# Nanobody variants against glutathione S-transferase

Target, glutathione S-transferase: MQLYYAPNTISVAVAIALEEAGIEYETVEIDFAAKEQTGAAYGQINPKNRVPALAVEGGILTETGALLEYIADLAPDAGLRPQDPVRLARMREVMFYLASTMHVNHAHKLRGARWAKERTSWKDMQKMVPQTMSASCEYLSQFGLRGPFVLGDEISLADCYLYVVCTWLEGDGVNVADFPKIQNFMTAMEQRGSVRAVHAKGML

Starting nanobody, numbered sequentially along the chain: QLQLVESGGGLVQAGGSMRLSCAASGTGVLSSMGWHRQAPGKQRELVAKISRRLTFYDDSVKGRFTISRDNTKNTVYLQMNSLKVEDTAVYYCAARESSEGGLTYWGQGTQVTVSS

Predicted starting complex, target first:
């Protein structure tokens, strides 16, 4: 299977899950500087012009949360999803929050053209990013993180997603030291072979 | 465009020490900096890498080499102790931009030669 990714993007969360699952994969790096993601060739792979995309037998799968769930389906013994319905719902609650709120807020840093035409509007959106990302860190610190990981002492798909989002925080104007639970979460993830592998591969 | 300038390098006796430095100039915020090396007839391999939160060392240099970073100067250092003949290579500085889809930049390389 092939993962279409770009460095420092949410697509690396899929790579972390693949490493945790012990699944062999190949990577195809999309050149954002050359705008390859909006080119005709990549548009045939993912017409949304974004990463990640995962090429599997039978086609192309997209959307980070869906790809994470698919990986857990391929490797049920990897322990990436709890069986308990409440814990499973909490894992997904965080993943949907990341997809619908926190990542979208981060995107206002560099992607303002998705929502507004004028450069002055883009700059205004950009000014809000430190505040909206800090508010998300406050929420995650109080309610989202139940231990060193999202669900407590055990890793899940939500941690793969959250870790990559957390790597954006300093560049978004959030001082991670102000959020000890997030700092501890990132440290715990960075001890894992999966996270160390994606760093060693230059994905982060 | 970002430019990487290595300094240090040269000839050293086995068992000796050497410090490499690499300064990044230009625009952009860097997520990581590091060192790769290429011995004659071999592929370029990662030696050490430092990001905001993480350091990596190749197993062959662990305990002998130390990577450090001065974020205020965008400069990375590689302290190489207990040098061995097999450490002989061209050492390349590398840096990755922190932006989404950020590029990796390479220095021109500096020769390190360890004599027996």
């Amino acid at each position: 299977m092939q993962l279409y990714y770009a460095p420092n993007t949410i697509s690396v969360a899929v790579a972390i899950a693949l490493e945790e699952a012990g699944i062999e994969y190949e990577t195809v790096e999309i050149d954002f500087a050359a705008k390859e993601q909006t080119g005709a060739a990549y548009g045939q792979i993912n017409p949304k012009n974004r990463v990640p995309a995962l090429a599997v037998e039978g086609g192309i799968l997209t959307e980070t949360g869906a790809l994470l769930e698919y990986i857990a389906d391929l490797a049920p013994d990897a322990g990436l999803r709890p069986q308990d319905p409440v814990r499973l719902a909490r894992m997904r609650e965080v993943m949907f929050y990341l997809a619908s709120t926190m990542h979208v807020n981060h995107a206002h840093k560099l992607r303002g053209a998705r929502w507004a035409k004028e450069r002055t509007s883009w700059k205004d959106m950009q000014k809000m990013v430190p505040q909206t990302m800090s508010a998300s860190c406050e929420y995650l610190s109080q309610f989202g993180l139940r231990g060193p990981f999202v669900l407590g002492d055990e890793i899940s798909l939500a941690d793969c997603y959250l870790y990559v989002v957390c790597t954006w925080l300093e560049g978004d104007g959030v001082n991670v030291a102000d959020f000890p639970k997030i700092q501890n979460f990132m440290t715990a993830m960075e001890q894992r072979g999966s996270v160390r592998a994606v760093h060693a591969k230059g994905m982060l | 465009q970002l430019q990487l300038v290595e300094s240090g390098g040269g000839l050293v006796q086995a068992g000796g020490s050497m410090r490499l430095s690499c300064a990044a100039s230009g625009t952009g915020v860097l997520s990581s900096m590091g060192w790769h090396r290429q011995a004659p007839g071999k592929q370029r391999e990662l030696v050490a890498k430092i990001s905001r939160r993480l350091t990596f060392y190749d197993d062959s240099v662990k305990g002998r080499f130390t990577i450090s970073r001065d974020n205020t100067k965008n400069t990375v250092y590689l302290q190489m102790n207990s040098l061995k003949v097999e450490d002989t290579a061209v050492y390349y500085c590398a840096a990755r931009e922190s932006s989404e889809g950020g590029l990796t930049y390479w220095g021109q390389g500096t020769q390190v030669t360890v004599s027996s």

All structures were predicted, and every outcome reflects a computed assessment of the interface rather than a measurement.

## The CDR2 and CDR3 contacts

The first trial changed binder threonine 55 to aspartate and glycine 101 to tyrosine. Their backbones had hydrogen-bonded to target Arg196 and Pro7, respectively. The result was a predicted loss against the starting design. No reliable pose emerged, though a tyrosine may fit poorly where glycine let two backbones meet.

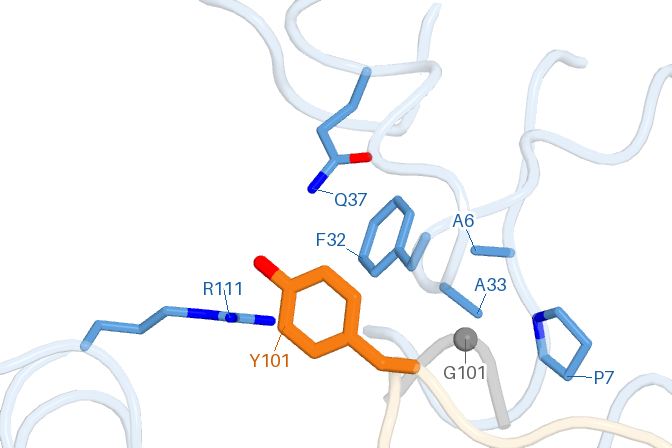
Glycine 101 to tyrosine, overlaid on the earlier pose near target Pro7 and Phe32, with the old side chain gray, the new orange and target residues blue. Dashes in these pictures mark polar contacts in a single prediction; the description keeps to bonds found in a majority of the models.

Trial 2 changed leucine 54 to tyrosine and glutamate 100 to arginine. The leucine had rested against target Glu190 and His199, while the glutamate touched Thr9, hydrogen-bonded to His106 and formed a salt bridge with Arg111. The variant scored far below the start and could not be placed confidently. Repulsion from Arg111 or crowding by the tyrosine could have contributed.

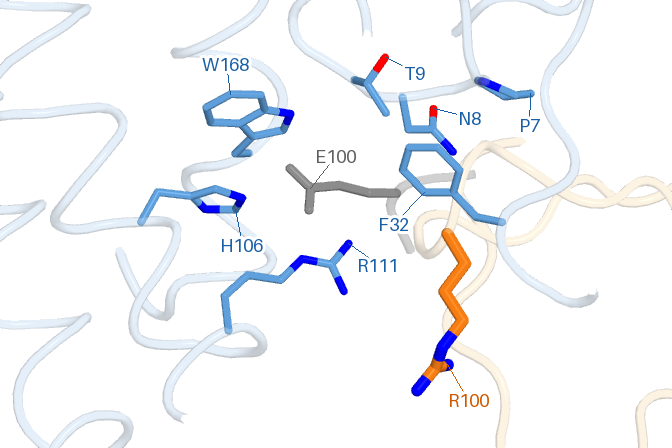
Glutamate 100 to arginine, overlaid on the earlier pose near target Thr9, His106 and Arg111.

Trial 3 paired serine 99 to valine with glutamate 100 to threonine. The serine backbone had bonded to target Asn8, next to the glutamate's salt bridge. This design was predicted to bind more weakly. Its pose was uncertain, but threonine cannot supply the charge that complemented target Arg111.

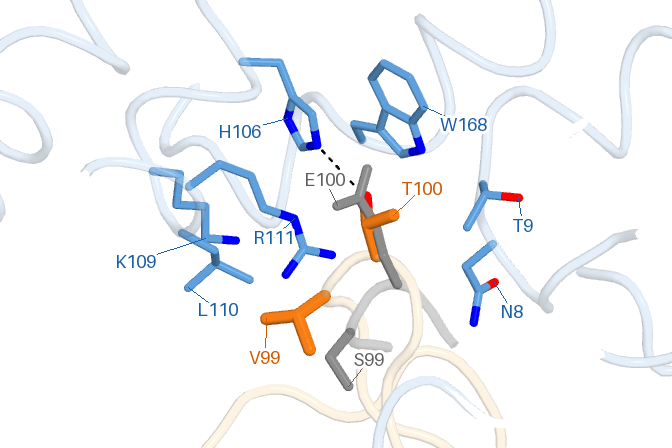
Serine 99 to valine and glutamate 100 to threonine, near target Asn8, His106 and Arg111.

In trial 4, leucine 54 to tyrosine accompanied glycine 101 to isoleucine, altering the residues that met target Glu190 and His199, and Pro7. A large predicted loss followed, with no dependable pose. Both mutations added bulk, perhaps where there was little room.

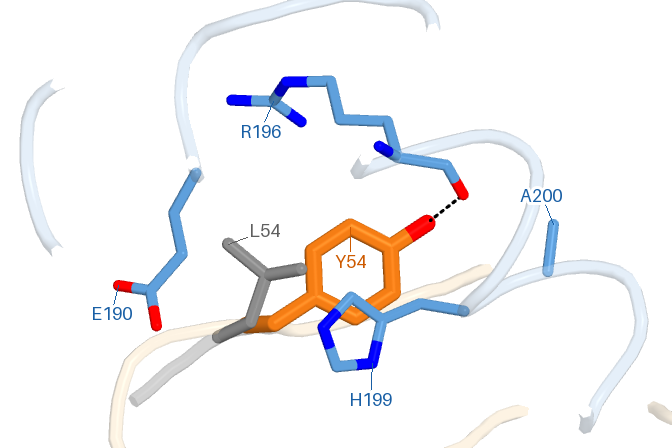
Leucine 54 to tyrosine, near target Glu190, Arg196 and His199.

Trial 5 changed arginine 52 to histidine and arginine 53 to asparagine. The first arginine had touched target Glu170, and the second lay against Met186 and formed a salt bridge with Glu190. The pair scored far above the start and became the working design. Binder His52 now contacted Met186 and hydrogen-bonded to Glu190, which Asn53 only grazed, and binder Ser51 gained a bond to target His199. The loop may have seated better with position 52 serving this helical patch, though neither mutation was tested alone.

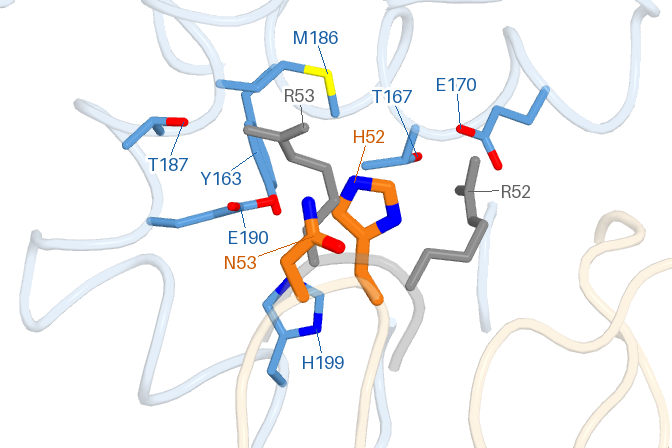
Arginine 52 to histidine and arginine 53 to asparagine, near target Glu170, Met186 and Glu190.

Trial 6 changed asparagine 53 to threonine and leucine 103 to glycine, at residues that had grazed target Glu190 and contacted Ala33, respectively. Predicted binding was essentially unchanged, and neither mutation was kept. The pose shifted, with Thr53 hydrogen-bonding to Glu190 and Gly103 making no lasting contact, so gains and losses may have cancelled.

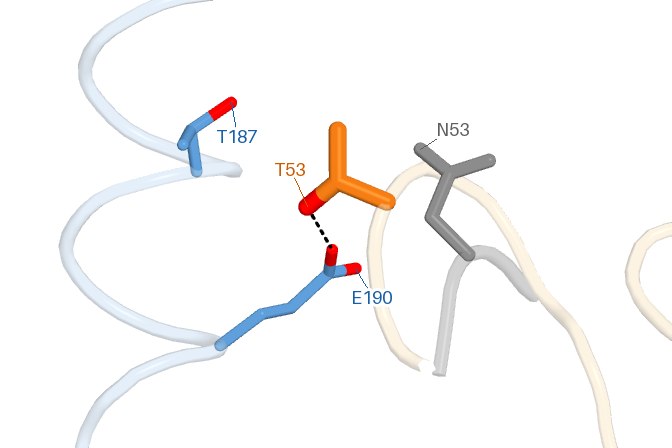
Asparagine 53 to threonine, near target Thr187 and Glu190.

## The target's C-terminal segment and N-terminal loop

Trial 7 changed lysine 49 to isoleucine and leucine 54 to asparagine. The lysine had bonded to the backbone of target His199 and Ala200, and the leucine lay against Glu190, Arg196 and His199. The variant was predicted to bind much more weakly than the working design. No trustworthy pose was obtained, but losing both a hydrogen-bond donor and nonpolar packing is a plausible cause.

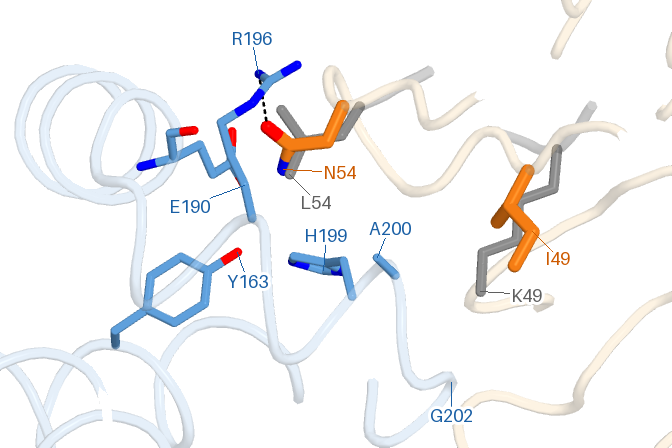
Lysine 49 to isoleucine and leucine 54 to asparagine, near target Glu190, His199 and Ala200.

Trial 8 changed phenylalanine 56 to aspartate, replacing a ring that covered target Arg196, His199 and Ala200. It scored below the working design. Asp56 scarcely reached Ala200, and binder Lys49 lost its hold on that residue. Despite the nearby arginine, this site appeared to favor nonpolar packing over a short acid.

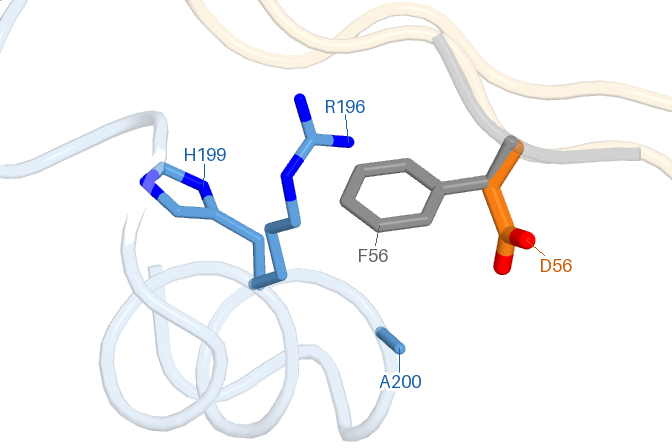
Phenylalanine 56 to aspartate, near target Arg196, His199 and Ala200.

Trial 9 combined leucine 54 to histidine with arginine 96 to methionine. The leucine had contacted target Glu190, Arg196 and His199, while the arginine touched Pro7 and bonded to the backbone of Gly202 and Leu204. The predicted loss was large, and the pose unresolved. Methionine's side chain cannot donate those bonds, and histidine may have suited the leucine's site poorly.

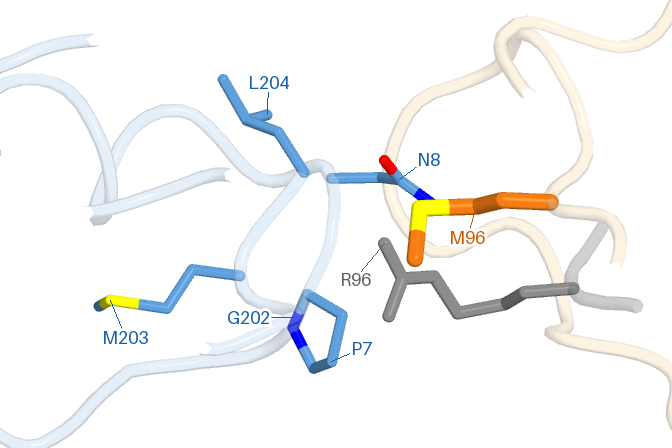
Arginine 96 to methionine, near target Pro7, Gly202 and Leu204.

Trial 10 changed glutamate 100 to leucine. The glutamate had touched target Thr9 and Phe32 and made polar links to His106 and Arg111. Weaker binding was predicted. Leucine preserved the packing but lost the hydrogen bond and salt bridge, suggesting that filling this space was not enough.

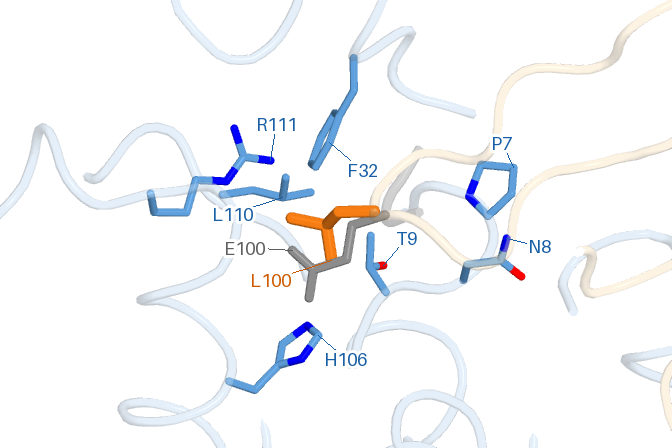
Glutamate 100 to leucine, near target Thr9, Phe32, His106 and Arg111.

Trial 11 changed phenylalanine 56 to tryptophan, again at the contact with target Arg196, His199 and Ala200. The variant scored far below the working design. Trp56 no longer touched His199, binder Ser51 lost its bond to that residue, and binder Lys62 came close to the like-charged Arg196. The larger ring probably disturbed the seating of CDR2.

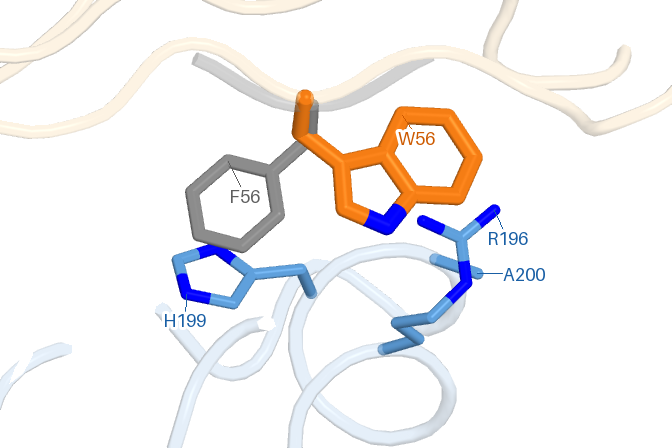
Phenylalanine 56 to tryptophan near target Arg196, His199 and Ala200, with the old binder overlaid on the new pose.

## CDR1 and CDR2 against the target helices

Trial 12 changed serine 31 to phenylalanine and histidine 52 to arginine. The serine had only brushed target Asn8, while the histidine engaged Met186 and Glu190. This gave a predicted gain, and both mutations entered the working design. Phe31 settled against target Thr167, His199 and Leu204, Arg52 formed a salt bridge with Glu190, and binder Val29 gained contacts with Glu170 and Gly171. The added packing, the charge pairing or both may have helped.

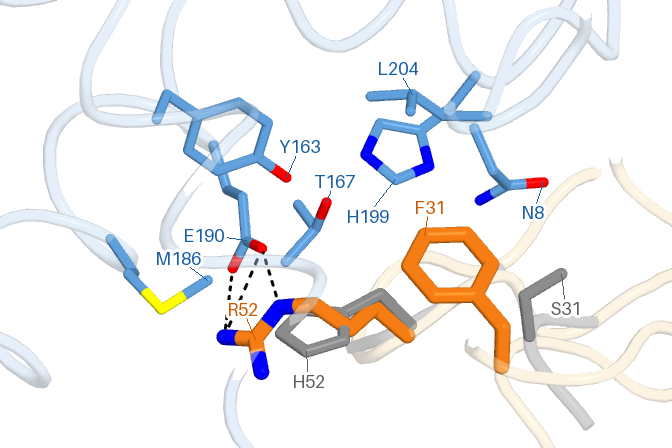
Serine 31 to phenylalanine and histidine 52 to arginine, near target Thr167, Glu190, His199 and Leu204.

Trial 13 changed valine 29 to threonine, at the contact with target Glu170 and Gly171. The outcome was a predicted loss. The contacts stayed the same and so did not explain it, although partly burying a hydroxyl in place of a methyl can be costly.

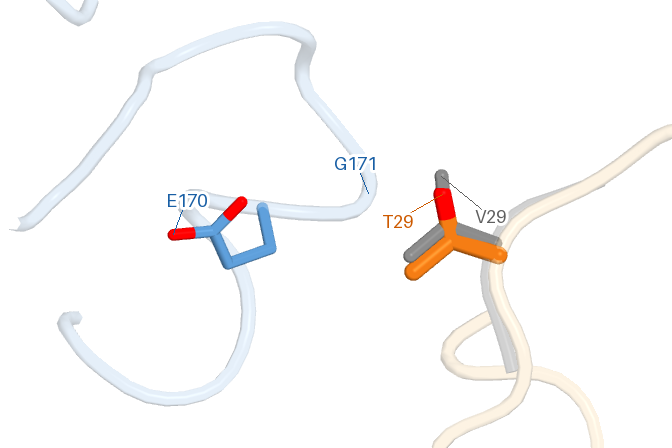
Valine 29 to threonine, near target Glu170 and Gly171.

Trial 14 changed serine 51 to histidine. The serine had both touched and hydrogen-bonded to target His199. The design was predicted to bind much more weakly. His51 kept the contact without the bond, and binder Arg96 lost a bond to target Asn8. The ring may have been too large for this position.

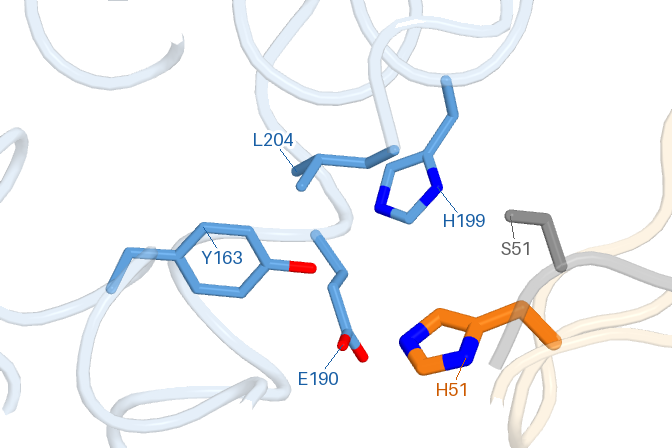
Serine 51 to histidine, near target Tyr163, Glu190 and His199.

Trial 15 changed phenylalanine 56 to leucine. By then, the ring contacted only target His199 and Ala200. The variant scored above the working design and replaced it. Leu56 reached Arg196 as well, binder Arg52 gained bonds to target Gln183 and Thr187, and binder Lys49 took over from Ser51 in bonding to the His199 side chain. A smaller nonpolar residue seemingly let the loop fit the helices better.

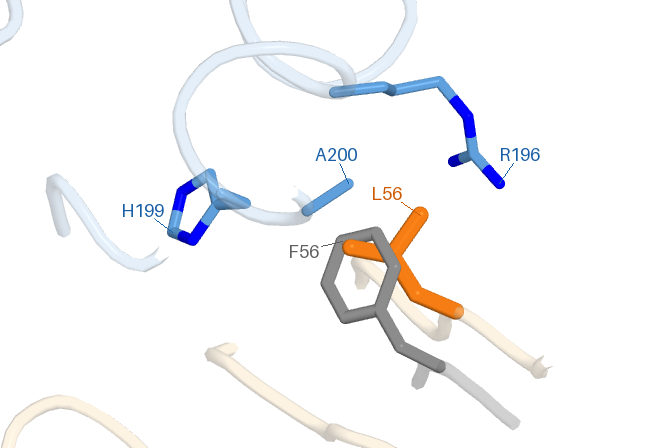
Phenylalanine 56 to leucine, near target Arg196, His199 and Ala200.

## CDR3 and the CDR2 turn

Trial 16 changed threonine 55 to tryptophan and arginine 96 to phenylalanine. The threonine backbone had bonded to target Arg196, and the arginine to the backbone of Gly202 and Leu204. Together they produced a predicted loss. Trp55 retained its bond, whereas Phe96 merely lay against Gly202 and Leu204, and binder Arg52 lost its bonds to target Gln183 and Thr187. New packing apparently failed to compensate for the missing polar contacts.

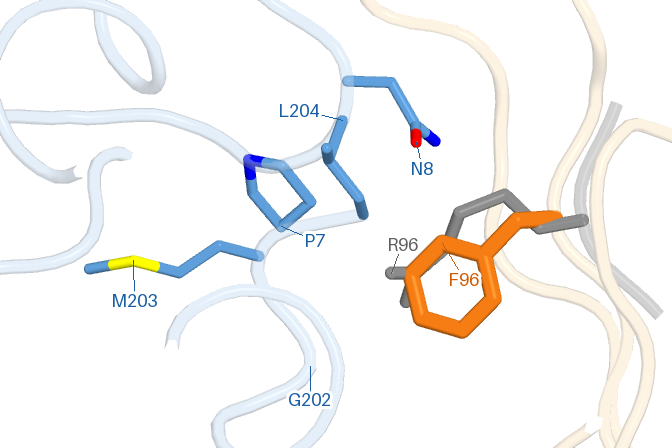
Arginine 96 to phenylalanine, near target Asn8, Gly202 and Leu204.

Trial 17 paired arginine 52 to histidine with serine 99 to glycine. The arginine had engaged target Gln183, Met186, Thr187 and Glu190, while the serine skimmed Asn8, Trp168 and nearby residues. The variant scored about level with the working design and was not kept. His52 still touched Met186 and bonded to Glu190, and Gly99 remained marginal, suggesting that the salt bridge was not essential.

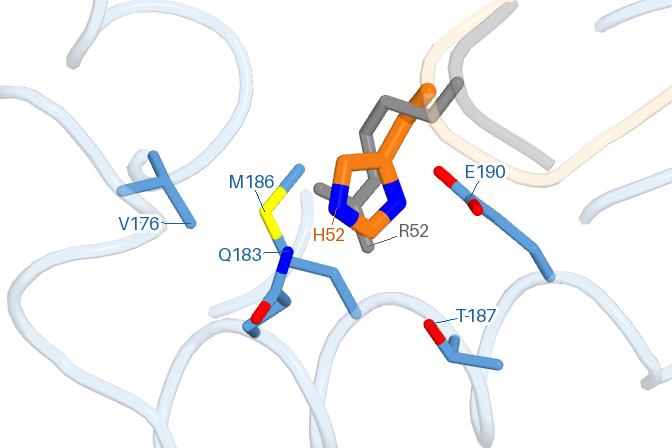
Arginine 52 to histidine, near target Gln183, Met186, Thr187 and Glu190.

Trial 18 changed serine 98 to glycine and serine 99 to glycine. Ser98 had hydrogen-bonded to target Lys109 through its backbone and to Thr167 and Gly171 through its hydroxyl, while Ser99 made only glancing contacts. A large predicted loss resulted. Gly98 had no stable partner, and binder Val29 lost contact with Gly171. Since Gly99 was tolerated in the preceding pair, losing Ser98 is the likelier cause, though adjacent glycines may also have loosened the loop.

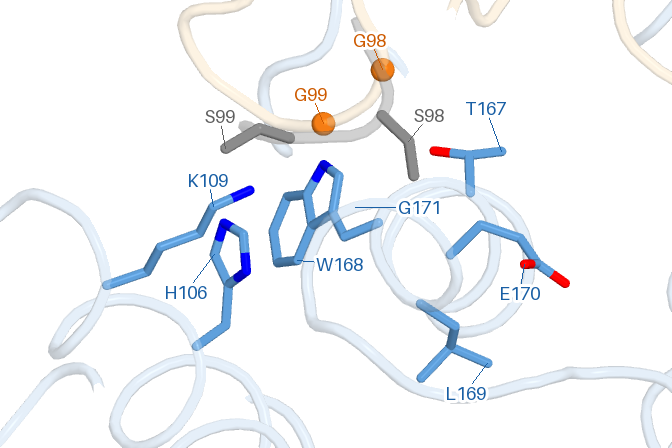
Serines 98 and 99 to glycine, near target Lys109, Thr167 and Gly171.

## The whole interface

The best design was that of trial 15, which scored far above the start and had a confidently predicted interface. It carried serine 31 to phenylalanine, arginine 53 to asparagine and phenylalanine 56 to leucine, with position 52 returned to arginine.

Final sequence: QLQLVESGGGLVQAGGSMRLSCAASGTGVLFSMGWHRQAPGKQRELVAKISRNLTLYDDSVKGRFTISRDNTKNTVYLQMNSLKVEDTAVYYCAARESSEGGLTYWGQGTQVTVSS

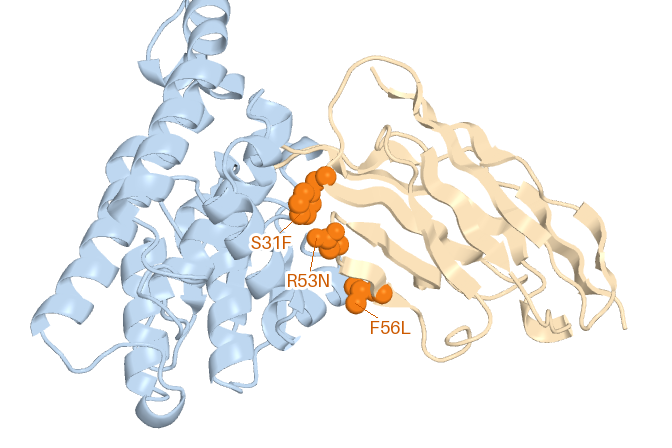
The final complex, with the target pale blue, the binder pale orange and side chains that differ from the start as orange spheres.

The predictions favored nonpolar packing against the target helices: binder Val29 on Glu170 and Gly171, Phe31 on Thr167 and His199, and leucines 54 and 56 around Arg196 and His199. Position 56 gave the clearest preference, with leucine above phenylalanine, and phenylalanine above aspartate and tryptophan.

Around this packing, they favored polar partners: arginine or histidine at binder position 52 for target Glu190, a small polar residue at 53, and glutamate at 100, although its salt bridge to target Arg111 was absent from the final model. Binder Lys49, Arg96 and Ser98 supplied hydrogen bonds to the target backbone.

Single mutations argued against threonine at binder position 29, histidine at 51 and leucine at 100. Paired mutations, with less certainty, argued against replacing Leu54, enlarging Gly101 or removing the side chains that bonded to the target backbone.